The target was a bacterial protein containing a nucleotidyltransferase domain, and the sequence used may cover only part of it. The binding site spanned a helical surface, the strands beside it and nearby loops, mixing hydrophobic side chains with mostly acidic charges.

Target sequence: MAKKKIKTIIEYLKNLLEKRGFEIDKIILFGSYVRGNYREDSDVDIVVISKDFSGKDIFERAKMLGDIEWLLMEKFLIPLDIITMSPEDFKKGISPISQYAKEGEVIYG

Starting nanobody (VHH): QVQLVESGGGLVQAGGSLRLSCTASGRTIFTKLNAWFRQAPGKEREFLATVFWNSGFTYYMDSVKGRFTISRDKGKNTVYLQMDSLKPEDTAVYYCTALVSGPGVEDYWGQGTQVTVSS

In silico complex, binder last:
């Protein structure tokens, strides 16, 4: 998948989140697309960092996103995961996923 | 509609291991993630771990990190919870969940499987 298409997807995602009232700190791309070894069927791994996720577990945060992943799949025909973090969790860097996110490419923020 | 069936619960001695399975059946449009929760008698339901369906990324609460491993098998439509180094405090009913997206979002829950850890 071309990097131009991924940036288009991220811009669309950012607009959806903002319309739903989220205040976005950062959007980070990571995984195979950052390493440059992706294929057409590779999953897109996206981290959204927002203070709106503070004090909530990852299951509750995923529910807060609603149907965003489904809408992105419908529009762009790409399977993707959106992983949520608070700014505090990202800064602390304790979990494996936060460590991978720090190595990712910041697309917004 | 999604139906989730847990299995693999039972009685085990402290320090032992169990592997829980959770198989999804029925109509699924788009699974975002699966998770495991537990509820001990007289306590609130506790989130334990999650796995994202597409990427396989996992997240664990500190209470189970290093002892429990969540995984999924897309081909079998099944989620697992490998529980090692079990303690009496792990005694609870364990629930698997699926967070499913389509038009809207819905969470589906199994009926639960009992895990009892004796000292």
């Amino acid at each position: 998948m071309a990097k131009k298409k991924i940036k288009t997807i991220i811009e669309y995602l950012k607009n959806l989140l903002e319309k739903r009232g989220f205040e976005i700190d950062k959007i980070i791309l990571f995984g195979s697309y950052v390493r440059g070894n992706y294929r057409e069927d590779s999953d897109v791994d996206i981290v959204v960092i927002s203070k709106d996720f503070s004090g909530k577990d990852i299951f509750e945060r995923a529910k807060m996103l609603g149907d965003i992943e489904w809408l992105l799949m419908e529009k762009f025909l790409i399977p993707l995961d959106i992983i949520t973090m608070s700014p505090e969790d990202f800064k602390k860097g304790i979990s494996p996923i936060s460590q991978y996110a720090k190595e990712g490419e910041v697309i917004y923020g | 509609q999604v139906q989730l069936v847990e299995s693999g619960g039972g009685l085990v001695q402290a320090g032992g291991s169990l592997r829980l399975s959770c198989t999804a059946s029925g109509r699924t449009i788009f699974t975002k993630l699966n998770a495991w929760f537990r509820q001990a008698p007289g306590k609130e339901r506790e989130f334990l771990a999650t796995v994202f369906w597409n990427s396989g990324f996992t997240y664990y609460m500190d209470s189970v990190k290093g002892r429990f491993t969540i995984s999924r098998d897309k081909g079998k439509n099944t989620v697992y919870l490998q529980m090692d180094s079990l303690k009496p405090e792990d005694t609870a009913v364990y629930y698997c969940t699926a967070l499913v997206s389509g038009p809207g979002v819905e969470d589906y829950w199994g009926q639960g499987t009992q895990v009892t850890v004796s000292s």

All structures and binding outcomes described here were computed, not measured. Residues are numbered sequentially along each chain, without an antibody numbering scheme.

In the starting model, binder L33, A35, F37, F47, T97, L99 and W109 surrounded target F59. Binder K32 in CDR1 formed a salt bridge with target E69, while CDR2 lay over target I58, D81 and I83. Each variant was built on and compared with the template, meaning the best design so far.

## Variant 1

The K32E/F57H/L99D/D107I variant was predicted to bind far worse and was dropped. It could not be placed reliably. K32E put an acid where lysine had paired with target E69, and L99D put another by target F59. Either could have hurt, as could losing binder F57's packing or D107's salt bridge.

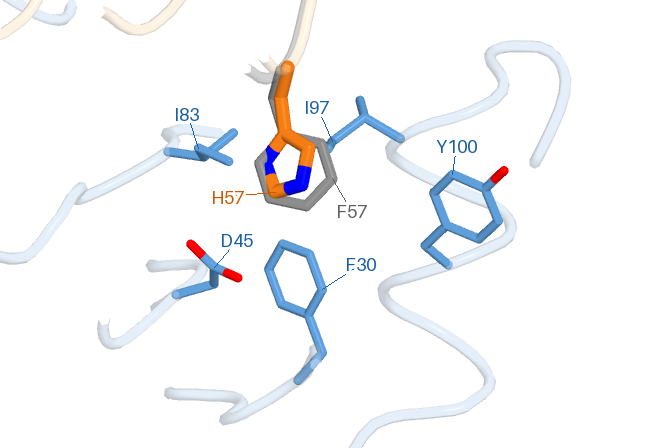
F57H laid onto the earlier pose near target F30, I83 and I97, with the old side chain gray, the new one orange and target residues blue. These views use one predicted model apiece and draw its polar contacts as dashes; the discussion ignores those that don't recur across predictions.

## Variant 2

With F52R, predicted binding came out far weaker than for the template. Binder F52 had rested against target I58, D81 and I83, and arginine gave no dependable pose. Despite the nearby acid, this largely hydrophobic spot probably suited a charged side chain poorly.

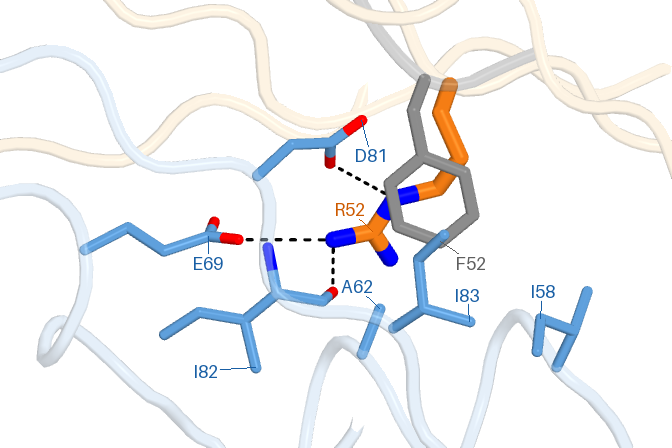
F52R among target I58, D81 and I83.

## Variant 3

Our model estimated that F30L/S55F/T97S/L99R greatly diminished binding. The docking was uncertain. S55F removed a hydroxyl that had bonded to target D81, and L99R brought positive charge toward target F59 and K63, both plausible but unseparated causes.

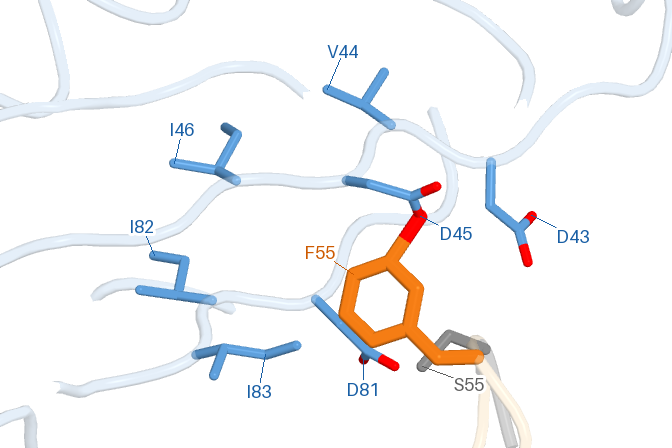
S55F near target D43, D45 and D81.

## Variant 4

Under F52I, predicted binding was worse. Isoleucine still touched target D81 but no longer reached I58 or I83, and hydrogen bonds to target G66 and D67 disappeared elsewhere. Hydrophobicity alone seemed insufficient without the ring's size and shape.

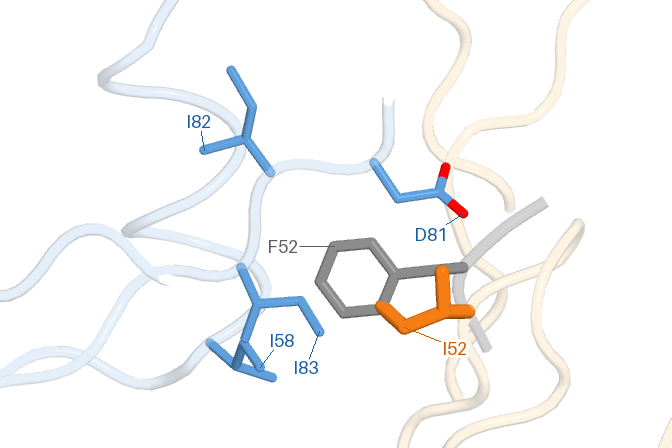
F52I beside target I58, D81 and I83.

## Variant 5

The I29R/F52Y/D107Y variant was set aside, with weaker predicted binding. Binder Y52 retained only target I83, and binder Y107 traded the salt bridge with target K63 for packing against F59 and A62. Binder K32 lost its bonds to the target backbone, while position 29 made no lasting contact before or after.

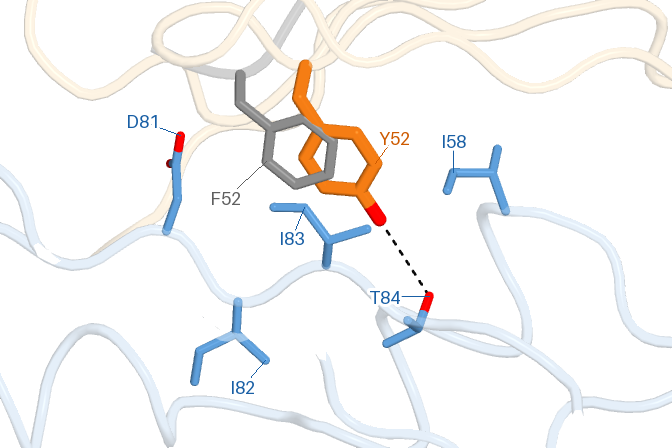
F52Y near target I58, D81 and I83.

## Variant 6

With G56D/F57A/S101N/G102E, computed binding came out weaker. Binder F57, in CDR2, had covered target F30, D45, I83 and I97, whereas the small alanine reached only I97. Binder N101 and E102 both leaned on target W70, apparently too little to offset this and the contacts lost at target G66 and D67.

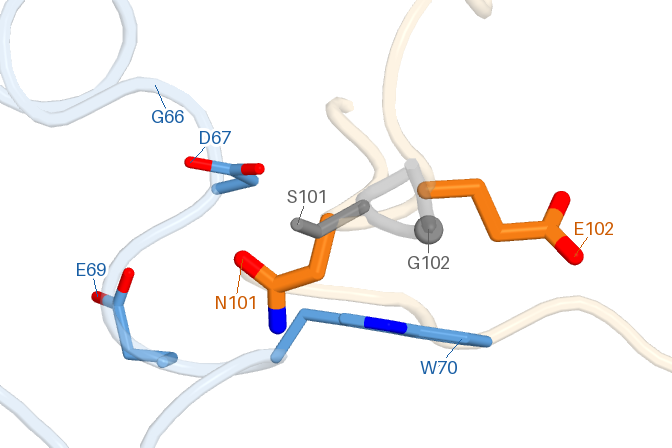
S101N/G102E near target G66, D67, E69 and W70.

## Variant 7

Our model estimated that I29P/L99I/S101Y reduced binding. In CDR3, Y101 gained packing against target E69 and W70, but the differently branched I99 lost target A62. Hydrogen bonds to target G66 and D67 also went, suggesting a disturbed fit along the helix.

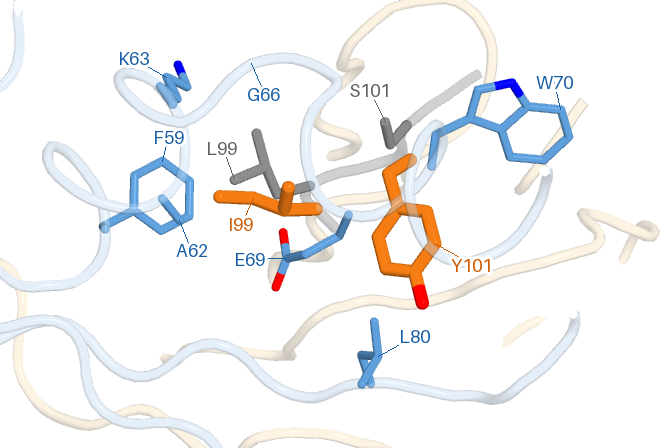
L99I/S101Y with target F59, A62, E69 and W70.

## Variant 8

Under K32Y/F52I/S101N/V105T, modelled binding was far worse, with no trustworthy pose. F52I alone had cost less, so the other substitutions probably added to the damage. One candidate was K32Y, which removed the charge paired with target E69.

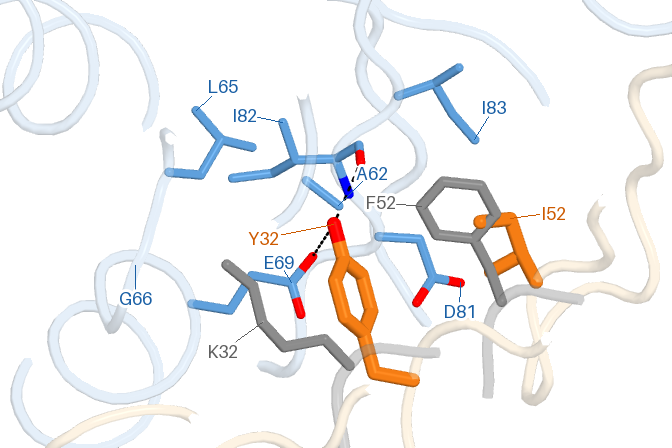
K32Y/F52I near target A62, E69, D81 and I83.

## Variant 9

The K32Y/N54T/L99F variant was predicted to bind much more weakly. Binder Y32 bonded to the backbone of target I82 but gave up the E69 salt bridge and the bonds to A62 and G66. Binder T54 touched target D43 and P79 instead of bonding to L80 and D81. Binder F99 kept leucine's partners, so the polar losses seemed the likelier cause.

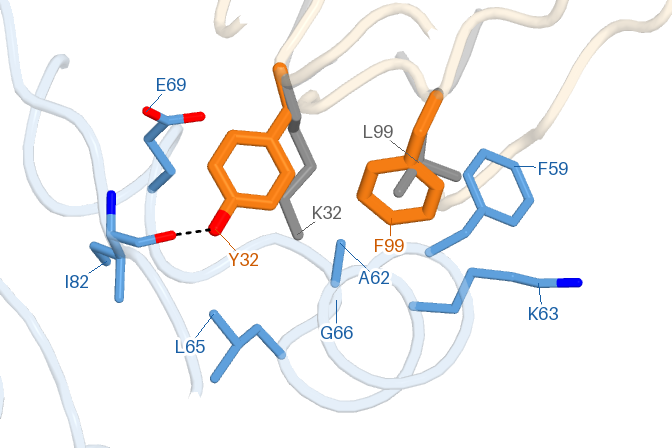
K32Y/L99F with target F59, A62, E69 and I82.

## Variant 10

With L33M/L99N/G104K, predicted binding fell far below the template's, and no clear pose emerged. Both leucines had lined the pocket for target F59. Polar asparagine plausibly suited that lining poorly, although it was not tested alone.

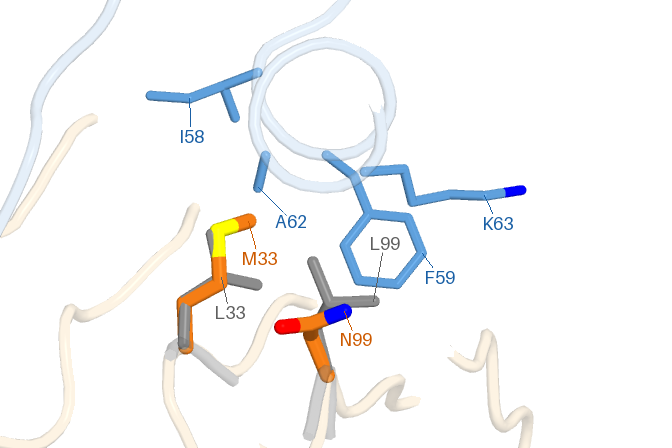
L33M/L99N around target F59, A62 and K63.

## Variant 11

Our model estimated that D107E boosted binding, and this variant became the template. The CDR3 glutamate preserved the salt bridge to target K63 and added packing against target F59. Its extra methylene probably let it touch the ring while still reaching the lysine.

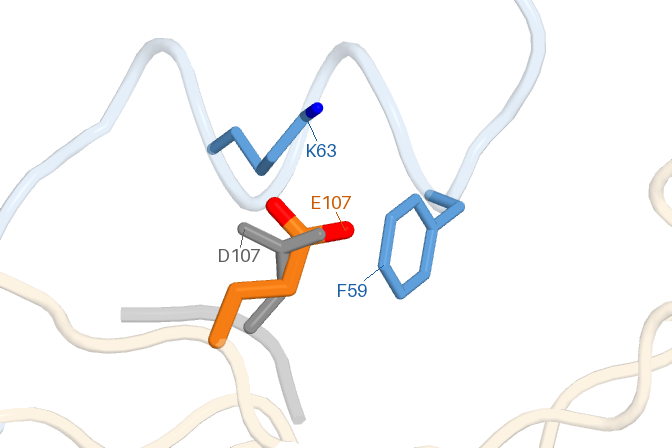
D107E beside target F59 and K63.

## Variant 12

Under F30Y, predicted binding was essentially unaffected, so the template stayed. Tyrosine kept the ring's contacts with target W70 and M73, touched E69 and hydrogen-bonded to the L80 backbone. Binder F57 meanwhile lost contact with target F30, which may have offset those gains.

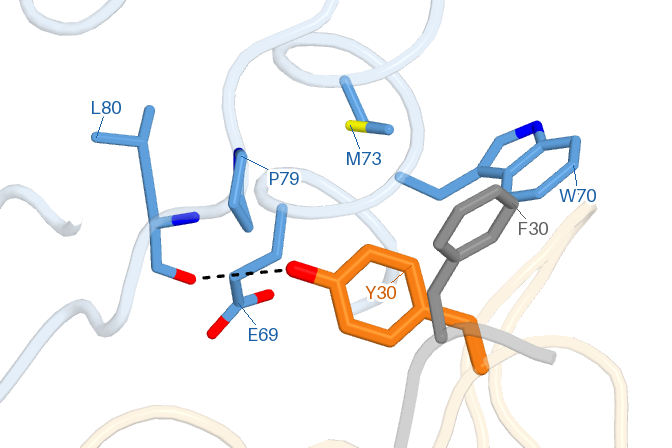
Binder F30Y near target E69, W70, M73 and L80.

## Variant 13

The S55Q variant was dropped for weaker predicted binding. Glutamine bonded to target D45 and D81, but the residue's backbone bond to D81 was lost. Binder K32 also switched from the backbone of target A62 and G66 to that of I82, suggesting that the longer side chain shifted the fit.

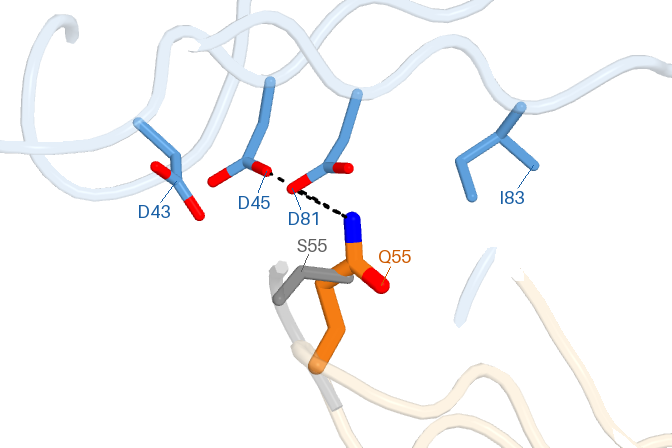
S55Q near target D45 and D81.

## Variant 14

With F52W/V105N/E107W, computed binding came out far weaker, and the placement was unreliable. Tryptophan may have been too bulky between target I58 and I83, and E107W removed the charge facing target K63. The individual effects could not be separated.

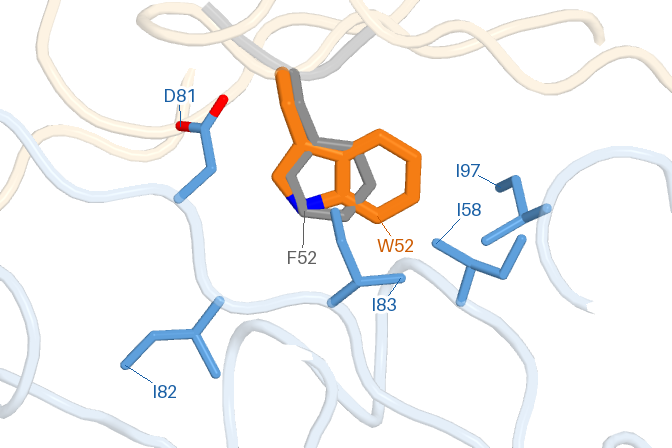
F52W among target I58, D81 and I83.

## Variant 15

Our model estimated that F30Y/W53R/N54F strengthened binding, and all three were carried forward. Binder F54 gave up asparagine's bond to the target L80 backbone but spread across target D43, M73, P79, L80 and D81, with its own backbone bonding to D81. Binder R53 only grazed target D81, and F30Y had been neutral alone. The wider packing was therefore a plausible explanation, though N54F was never isolated.

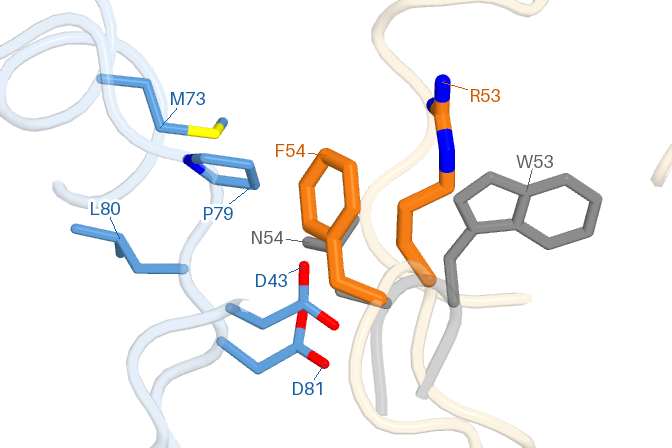
N54F/W53R with target D43, M73, P79, L80 and D81.

## Variant 16

Under A35R, predicted binding was far worse. Alanine had sat against target F59, whereas arginine met I58 instead, and binder L33 made the same switch. Binder K32 lost its bonds to target A62 and G66. The pocket probably lacked room for a long, charged side chain alongside the target's ring.

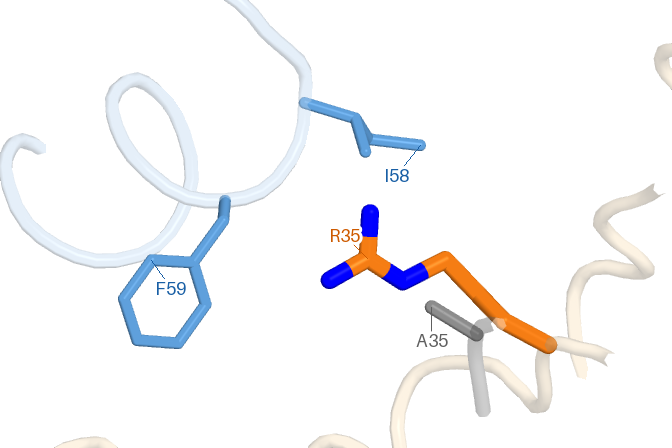
A35R beside target I58 and F59.

## Variant 17

The I29F/R53K/F57I/V105T variant was predicted to bind better and became the template. Binder T105, now bearing a hydroxyl, added a hydrogen bond to the target G66 backbone, while binder I57 retained target F30, I83, I97 and Y100. Binder Y30, Y59 and S101 gained contacts with target M73, I97 and E69 respectively, although a bond to target D67 was lost. Binder F29 and K53 scarcely met the target, and no single substitution could be credited.

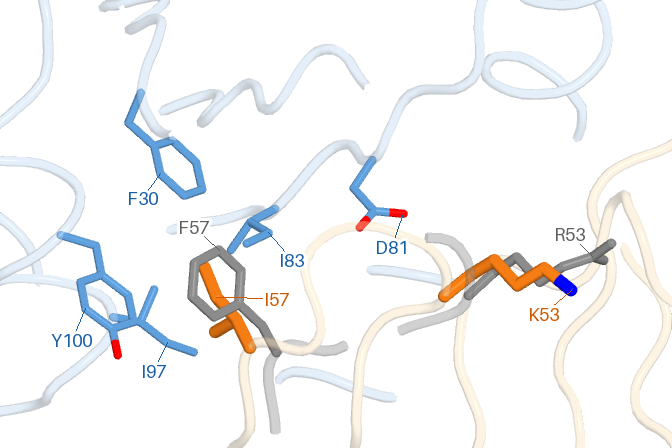
F57I/R53K near target F30, D81, I83, I97 and Y100.

## Variant 18

With T50N/S55I/Y59T/L99R, modelled binding came out far weaker, without a reliable pose. Likely contributors were the missing hydroxyl at target D81, the loss of a ring against target I58 and I97, and arginine's charge near target F59 and K63.

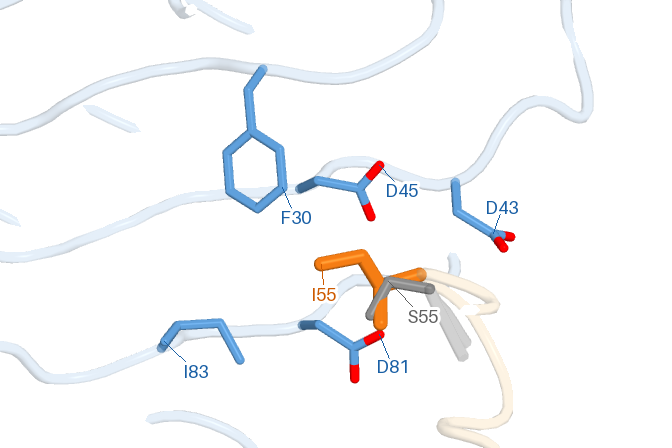
S55I near target D43, D45 and D81.

## Variant 19

Our model estimated that F52I/S101V/T105S/E107G sharply diminished binding. Binder I52 lost target I58, and binder V101 lacked serine's hydrogen bonds to target G66, E69 and W70. Binder S105 only brushed the surface, while glycine at 107 gave up target F59 and K63. These losses probably accumulated.

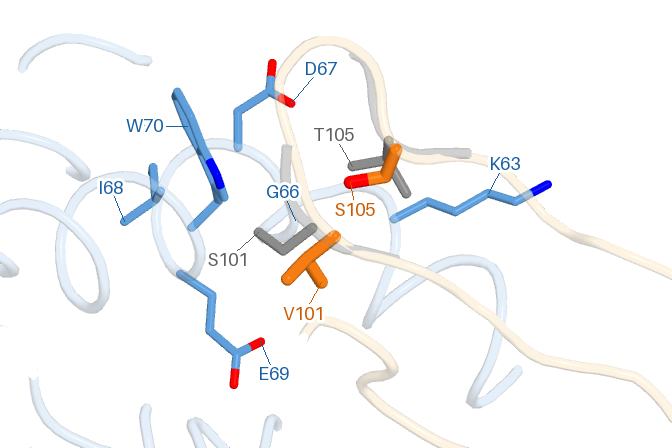
S101V/T105S along target G66, D67, E69 and W70.

## The resulting design

The best design overall was variant 17, predicted to bind far better than the start, with a confidently modelled interface. It carried I29F/F30Y/W53K/N54F/F57I/V105T/D107E.

Final sequence: QVQLVESGGGLVQAGGSLRLSCTASGRTFYTKLNAWFRQAPGKEREFLATVFKFSGITYYMDSVKGRFTISRDKGKNTVYLQMDSLKPEDTAVYYCTALVSGPGTEEYWGQGTQVTVSS

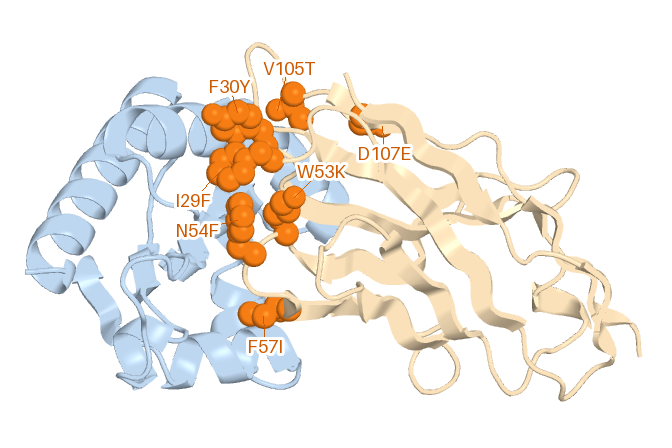
The final complex, with the target pale blue, the binder pale orange and side chains differing from the start as orange spheres.

## What the target wanted

The predictions favored a hydrophobic pocket around target F59, built from binder L33, F37, F47, L99 and a small A35. Beside it they favored complementary charges: binder K32 facing target E69, and glutamate over aspartate at binder 107 facing target K63. Along the helical surface, small hydroxyl side chains at binder 101 and 105 supplied hydrogen bonds, while either phenylalanine or tyrosine at binder 30 served against target W70.

Over the strands, the predictions preferred phenylalanine at binder 52, spanning target I58 and I83, and serine at binder 55, bonding to target D81. The best design also had a broadly packed ring at binder 54 and isoleucine at 57, though both arrived with other substitutions.

The clearest things to avoid, each predicted to weaken binding alone, were arginine at binder 35 or 52, isoleucine at 52 and glutamine at 55. Every variant that replaced binder K32 or L99, or removed the acid at 107, also fared worse, but those changes were only tested in combination.